Mutating a helical minibinder against a HmuY family protein

An arginine on a loop, flanked in sequence by a histidine and a tyrosine, stood out in a site otherwise rich in methionines and aromatic rings. The site belonged to a HmuY family protein from Prevotellaceae, and the design facing it was a 68-residue minibinder. All structures and binding effects described here came from computation, and none was measured.

Target sequence: MTGTIVLSFLSCDNIYDDPSEGDPSQHKKDNTYTNINATEYTNWVYLNLKNGSQKTLLYDNTADIPAEWHFALHRYDCKTNGGAALETSYADLEAFRRDAGNGTYARPSDASFKPDVADRIIVDMSGMMQGKVIYANTPKNKELGKWLDVNMSTMPPAYKPSEKVYLLLMKDKTIAAIRFTGFANPNKYNIKGYISFDYIYPVKFKD

Starting binder: SIIKLIFIYFREFMRRMRRLYKRFRREMKKLSPKERKKLKKKFKRERKNIKNEFDDYAYLIFRARDEE

Predicted complex (target, then binder):
Amino acid sequence: MTGTIVLSFLSCDNIYDDPSEGDPSQHKKDNTYTNINATEYTNWVYLNLKNGSQKTLLYDNTADIPAEWHFALHRYDCKTNGGAALETSYADLEAFRRDAGNGTYARPSDASFKPDVADRIIVDMSGMMQGKVIYANTPKNKELGKWLDVNMSTMPPAYKPSEKVYLLLMKDKTIAAIRFTGFANPNKYNIKGYISFDYIYPVKFKD
Amino acid sequence: SIIKLIFIYFREFMRRMRRLYKRFRREMKKLSPKERKKLKKKFKRERKNIKNEFDDYAYLIFRARDEE
């Protein structure tokens, strides 16, 4: 609101340049994350879909990982907390909710969900001009990672959310439905590396 | 080679950065001190986006090598 901006104008730099301003905790509404800051190669952002919280940690900080989290983001890569994922053909969360609830879409078997696989992420790009980067070993969920279509045939590359609904099966066998909506922060001149999604958790399937 | 590919895209990155600086200089001349502050913030964000796109493209090149 522009009137509020007048009072905030004295701290305008903090609003626009402060790393915490992009923190989705201030933008969270029921079942939505907006502009999660995944711009840094050194970080995982851990997400708790029960309460809509997030926590950003260095890639090698395992001691501070929250007891409860459902999936995490490093750039556009994903990992789960002992879970598994499944891409659906749905592109609309409310259509999916309706069809799950009325039995048109039956709960998939646990075995149809794809678990994380051993992989690695790049955590330091400073050596890229010498053909060298630094990696860290990590599980990655490749099924959930399909959320972002990347086209390298253009300069610059094109990045587009698939707009499909993905299911995330948790350790406790509850299921979330997730639809990613963005890879850029429109409030920060469309800087890439900011991730937005809507979700339903838990999904209710017909008996 | 992977280094050759990175340098091809590095030239495009440099071209976009030169264009951004040229536009920024042109626009700065037309503004009051208050308006310049807002333009500087926009410039910093656009610069970061161009760098992020290059870093992400280099990342994609390294990923493609790793998946061979």

That arginine, target R75, formed a salt bridge with D56 on the binder's second helix, which supplied most of the starting interface. The first helix lay against target loops around M129 and M155. Each step below mutated the reference, meaning the best design up to that point, and was compared with it. Mutations were always in the binder.

Step 1. With Y57→S and L60→T, both on the second helix, predicted affinity rose. Y57 had packed against target M152 and P157 and hydrogen-bonded to the M152 backbone, while the small serine touched only P157. L60 had rested on target V150, M152 and P157. Threonine gave up V150 but added a hydrogen bond to target Y159, which a leucine side chain cannot make. The binder shifted, bringing its D56 against target K192 and into a backbone hydrogen bond with Y159, and its F62 against target M125. Smaller side chains may have let the helix settle better, though neither mutation could be credited alone. Both were carried into the new reference.

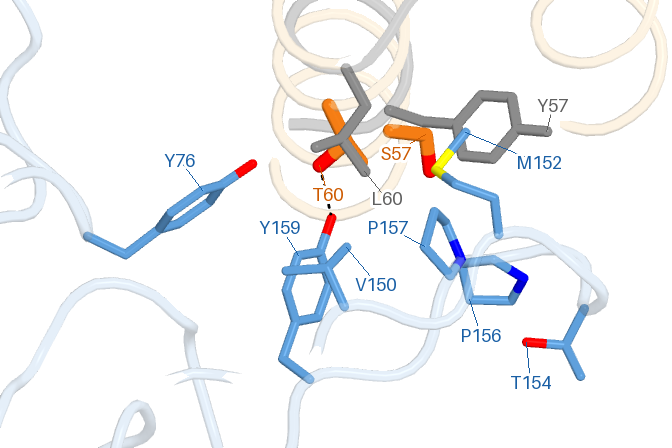
Y57→S and L60→T near target M152, P157 and Y159, with old side chains in gray, new ones in orange and target residues in blue. Here and below, any dashes link polar atoms that lie close in one sampled model; some don't hold up in repeat predictions, and the text doesn't count them.

Step 2. The pair F54→V and S57→V ranked lower than the reference. F54, on the second helix, had spanned target M128 and M129, but valine reached only M128. Position 57 traded target P157 for P156. New packing appeared, including binder A58 on target M128, while binder E12 lost target M155 and binder F62 lost target M125. Either the missing ring or the modest helix propensity of two valines could have been responsible, and neither mutation was kept.

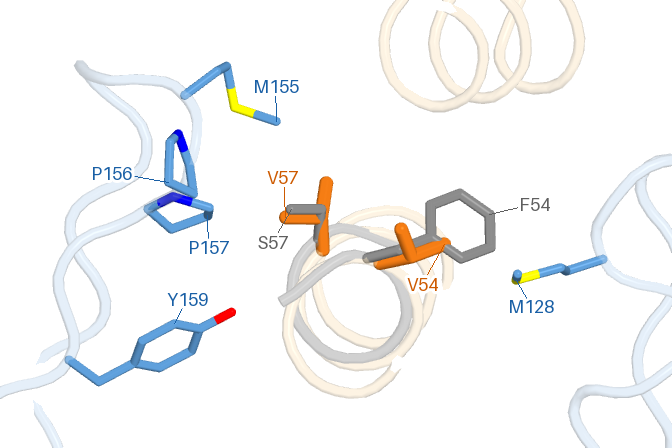
F54→V and S57→V beside target M128, P156 and P157, with the old binder overlaid on the new pose.

Step 3. F10→Y, on the first helix, left predicted affinity about the same. Both rings lay against target M129, and the added hydroxyl found no partner on the target. The contact seemed to accept either aromatic, and the reference retained F10.

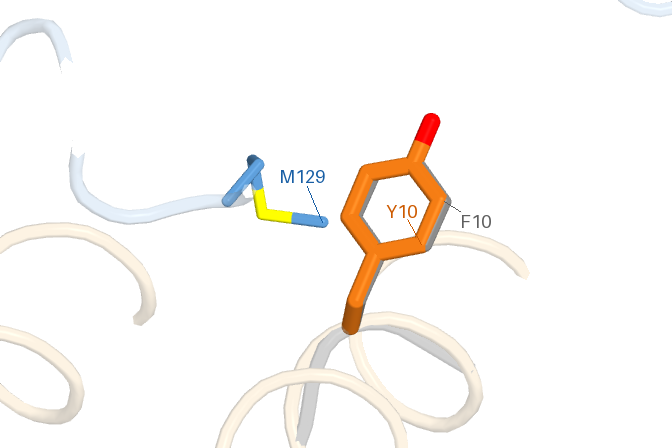
F10→Y next to target M129, with the old binder superimposed on the new pose.

Step 4. After F54→M, predicted affinity fell. Methionine held on to target M128 but not M129, and binder F62 again came away from target M125. Binder A58 and A64 gained packing, and binder T60 a hydrogen bond to target Y76, without making up the difference. Aromatic rings often pair well with methionine sulfur, so a flexible hydrophobic chain may have been a poor substitute on this loop. F54 stayed.

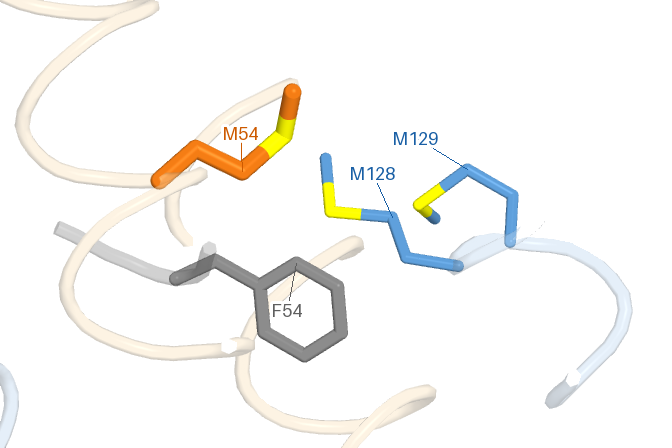
F54→M alongside target M128 and M129.

Step 5. F54→Q ranked lower and was dropped. Glutamine likewise touched only target M128, and the contact between binder F62 and target M125 disappeared, although binder F13 picked up target P156. Branched, flexible and polar replacements had now all produced these losses while bringing binder A58 against target M128. This suggested that the ring helped set how the helix met the methionine loop.

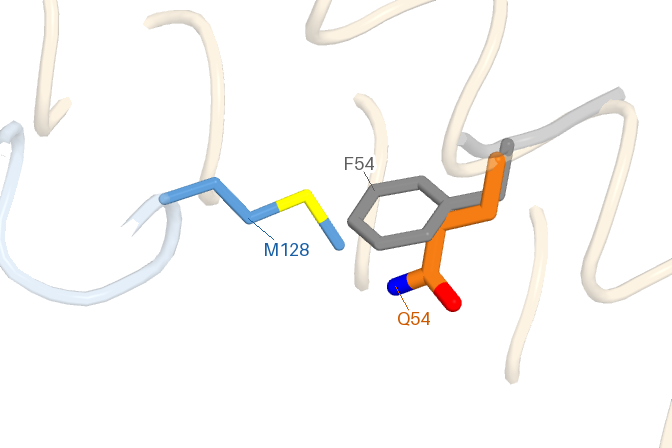
F54→Q at target M128, with the old binder laid over the new pose.

Step 6. R45→F, further back along the second helix, made predicted affinity fall. Both side chains leaned on target Y189, and the only other difference was added packing between binder N52 and target I191. The contacts did not explain this result. The reference kept its arginine.

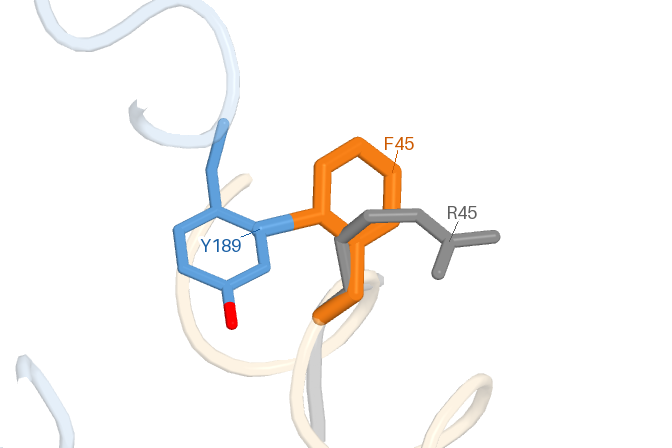
R45→F beside target Y189, with the old binder placed on the new pose.

Step 7. D56→E ranked higher. Glutamate preserved the salt bridge to target R75, the backbone hydrogen bond with Y159 and the contact with K192, and it also packed against target Y159 and F183. As the pose moved, binder K48 reached target I15, and binder N52 hydrogen-bonded to target Y16 and met I191. Binder T60 lost target P157, and binder D66 lost its hydrogen bond to target Y135. The charge was unchanged, so the benefit probably came from the extra methylene, which offered more reach and more nonpolar surface to the nearby rings. This design became the reference.

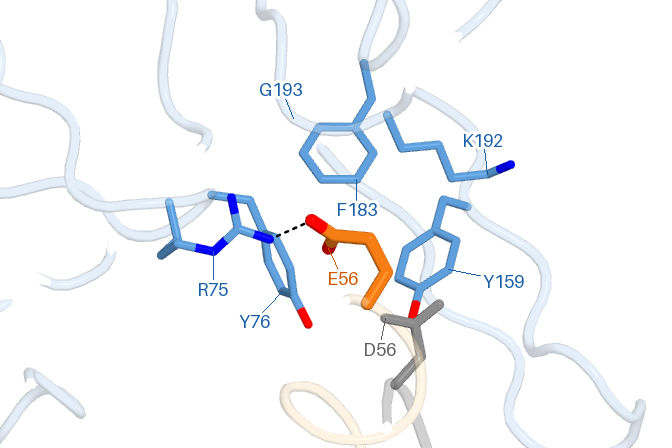
D56→E among target R75, Y159, F183 and K192.

Step 8. Combining I3→L and E12→I on the first helix made little difference to the ranking. Leucine sat on target Q130 and G131 just as isoleucine had, and position 12 stayed against target M155. Binder Y9 gained a contact with target P156. A more hydrophobic partner for M155 brought no evident benefit in this pairing, and neither mutation was adopted.

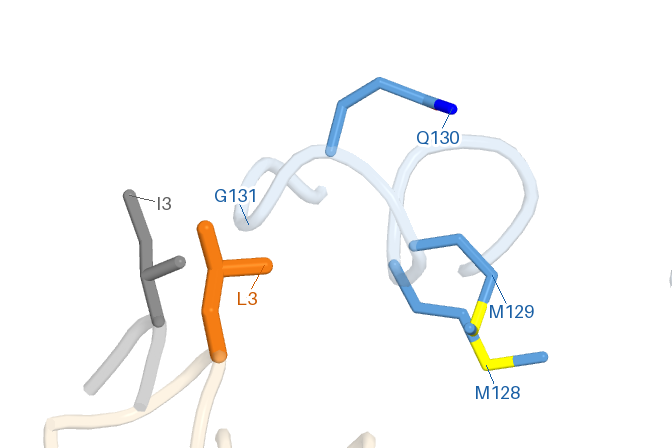
I3→L by the target loop from M128 to G131.

Step 9. With K51→T and T60→Q, predicted affinity fell. Position 51 had no lasting contact with the target in either form. Q60 kept threonine's hydrogen bonds to target Y76 and Y159 and spread its packing from M152 to V150, P157 and Y159. However, the binder moved: its N52 lost the hydrogen bond to target Y16, its N49 lost one to the backbone of target Y189, and its E12 left target M155. The longer side chain may have gained local contact at the expense of the rest of the helix, though an effect of K51→T could not be excluded. The reference stood.

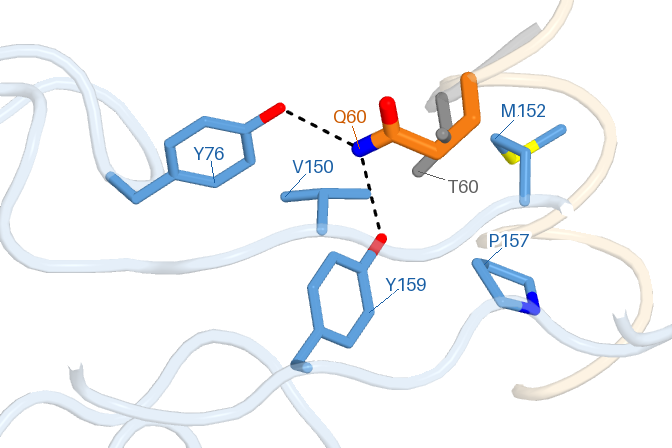
T60→Q surrounded by target Y76, V150, M152, P157 and Y159.

Step 10. F10→Y together with N52→D ranked lower. Position 10 remained on target M129. N52 had hydrogen-bonded to target Y16 and the K192 backbone while packing against I191 and K192, whereas aspartate only grazed I191. Binder K48 also lost target I15, and binder N49 its bond to target Y189. Because F10→Y had been neutral on the earlier reference, the aspartate was the likelier cause. Both mutations were discarded.

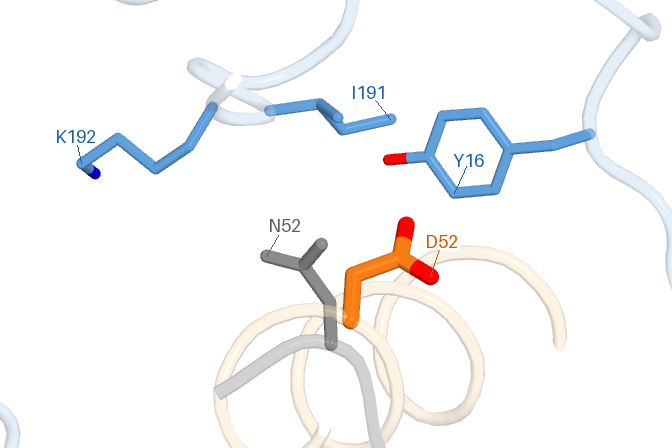
N52→D near target Y16, I191 and K192.

Step 11. When I3→L was paired with T60→Q, predicted affinity fell. L3 retained target Q130 and G131, and Q60 made the same broader contacts as in step 9. The pose again shifted, breaking the hydrogen bonds from binder N49 and N52 to target Y189 and Y16, and this time separating binder K48 from target I15. Glutamine was never tested alone, but similar losses beside two different companion mutations suggested that it was too long for this spot. Neither change was retained.

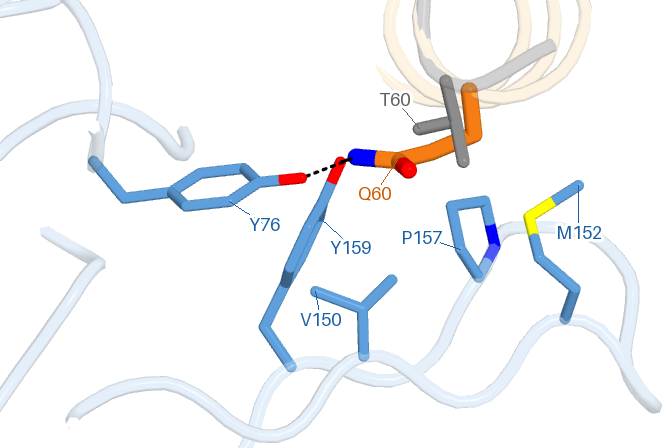
T60→Q facing target Y76 and Y159, with V150, M152 and P157 nearby.

Step 12. N49→M plus F62→L ranked below the reference. Methionine packed against target Y189 but could not replace asparagine's hydrogen bond to its backbone. L62 kept target M125, M128 and V133 and exchanged G131 for I122. Binder I3 came away from target Q130 and G131, while binder I6 and A58 met target M128. The lost hydrogen bond and the lost ring were both plausible costs, and this step could not separate them. N49 and F62 stayed.

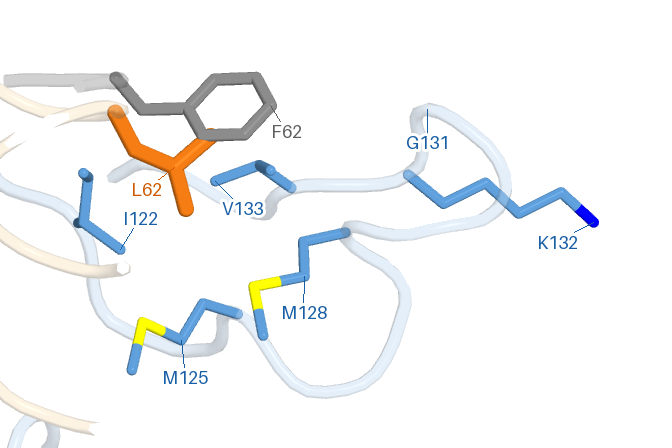
F62→L among target I122, M125, M128, G131 and V133.

Step 13. For D55→W with D66→L, predicted affinity fell. D55 had only brushed target Y41. Tryptophan hydrogen-bonded to the backbone of target F9 and packed widely, against target L10, S11, C12, I15, Y41, M125 and M128. Near the binder's end, L66 still touched target R120 and Y135. It removed the like-charge encounter with target D119, but also the salt bridge to R120. Meanwhile binder N52 lost its bond to target Y16 and its packing against K192, and binder E56 lost target F183. Those losses may have outweighed the broad new surface, and the pair was set aside.

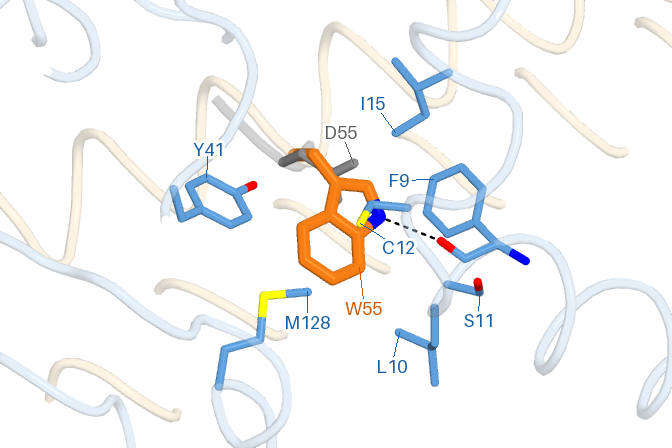
D55→W with target F9 through C12, I15, Y41 and M128.

Step 14. N52→D by itself ranked lower, supporting the reading of step 10. Aspartate still lay against target I191, but the hydrogen bonds to target Y16 and the K192 backbone were gone, as was the bond from binder N49 to target Y189. Asparagine's amide can both donate and accept hydrogen bonds, while a charged carboxylate of similar size can only accept. That difference, or the cost of partly burying a charge, probably mattered here. The reference kept N52.

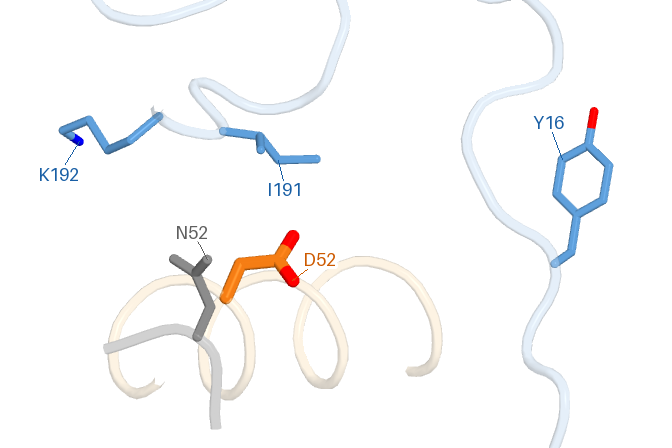
N52→D shown against target Y16, I191 and K192.

Step 15. With F54→G and E56→A, predicted affinity fell sharply. F54, which in this reference touched only target M128, gave way to a glycine with no stable contact. Alanine kept the backbone hydrogen bond with target Y159 but lost the R75 salt bridge and the packing against Y159, F183 and K192. Binder I3 and K48 also lost their contacts, and a new salt bridge from binder E53 to target K192 did not compensate. Removing two anchoring side chains, perhaps compounded by glycine loosening the helix, likely explained the size of the drop, though the share of each was unknown. Neither mutation was kept.

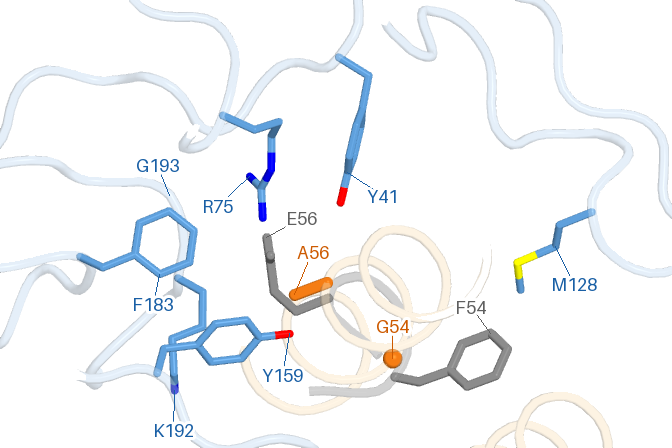
F54→G and E56→A near target R75, M128, Y159, F183 and K192.

The best design overall was the reference from step 7, carrying Y57→S, L60→T and D56→E. It ranked far higher than the start, and its interface was predicted with confidence.

Final binder: SIIKLIFIYFREFMRRMRRLYKRFRREMKKLSPKERKKLKKKFKRERKNIKNEFDESAYTIFRARDEE

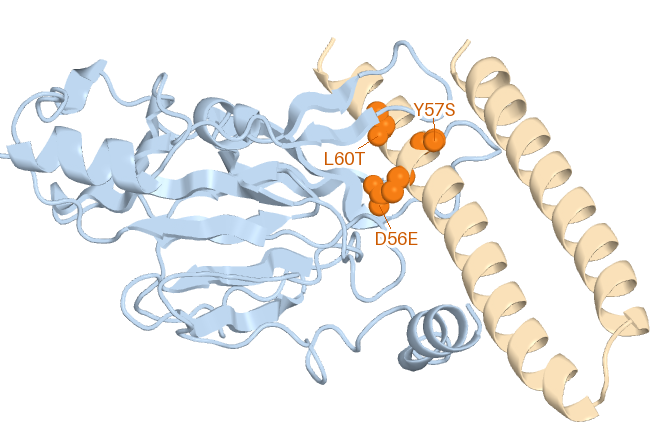
The final complex, with the target in pale blue, the binder in pale orange and the side chains changed by D56→E, Y57→S and L60→T as orange spheres.

Against this target, the predictions favored an interface centered on the binder's second helix. Position 56 did best as glutamate, which paired with target R75 while lying against Y159 and F183. Small polar residues were favored together at 57 and 60, with T60 hydrogen-bonding to target Y76 and Y159. Position 52 preferred a neutral amide facing target Y16 and the K192 backbone, and position 54 preferred phenylalanine beside target M128 to every replacement tried.

Binder N49, F62 and D66 were changed only in pairs, so the case for their amide, ring and negative charge was weaker. Binder Y59, against target Y41 and Y76, and binder R63, paired with target D77, also belonged to the modelled interface but went untested. The first helix tolerated the swaps tried at 3, 10 and 12 without gaining from them. The predictions argued against an aspartate at 52, a phenylalanine at 45 and especially stripping the side chains from 54 and 56 together. They also disfavored the designs with larger residues at 55 or 60, where extra local packing came with the loss of hydrogen bonds elsewhere along the helix.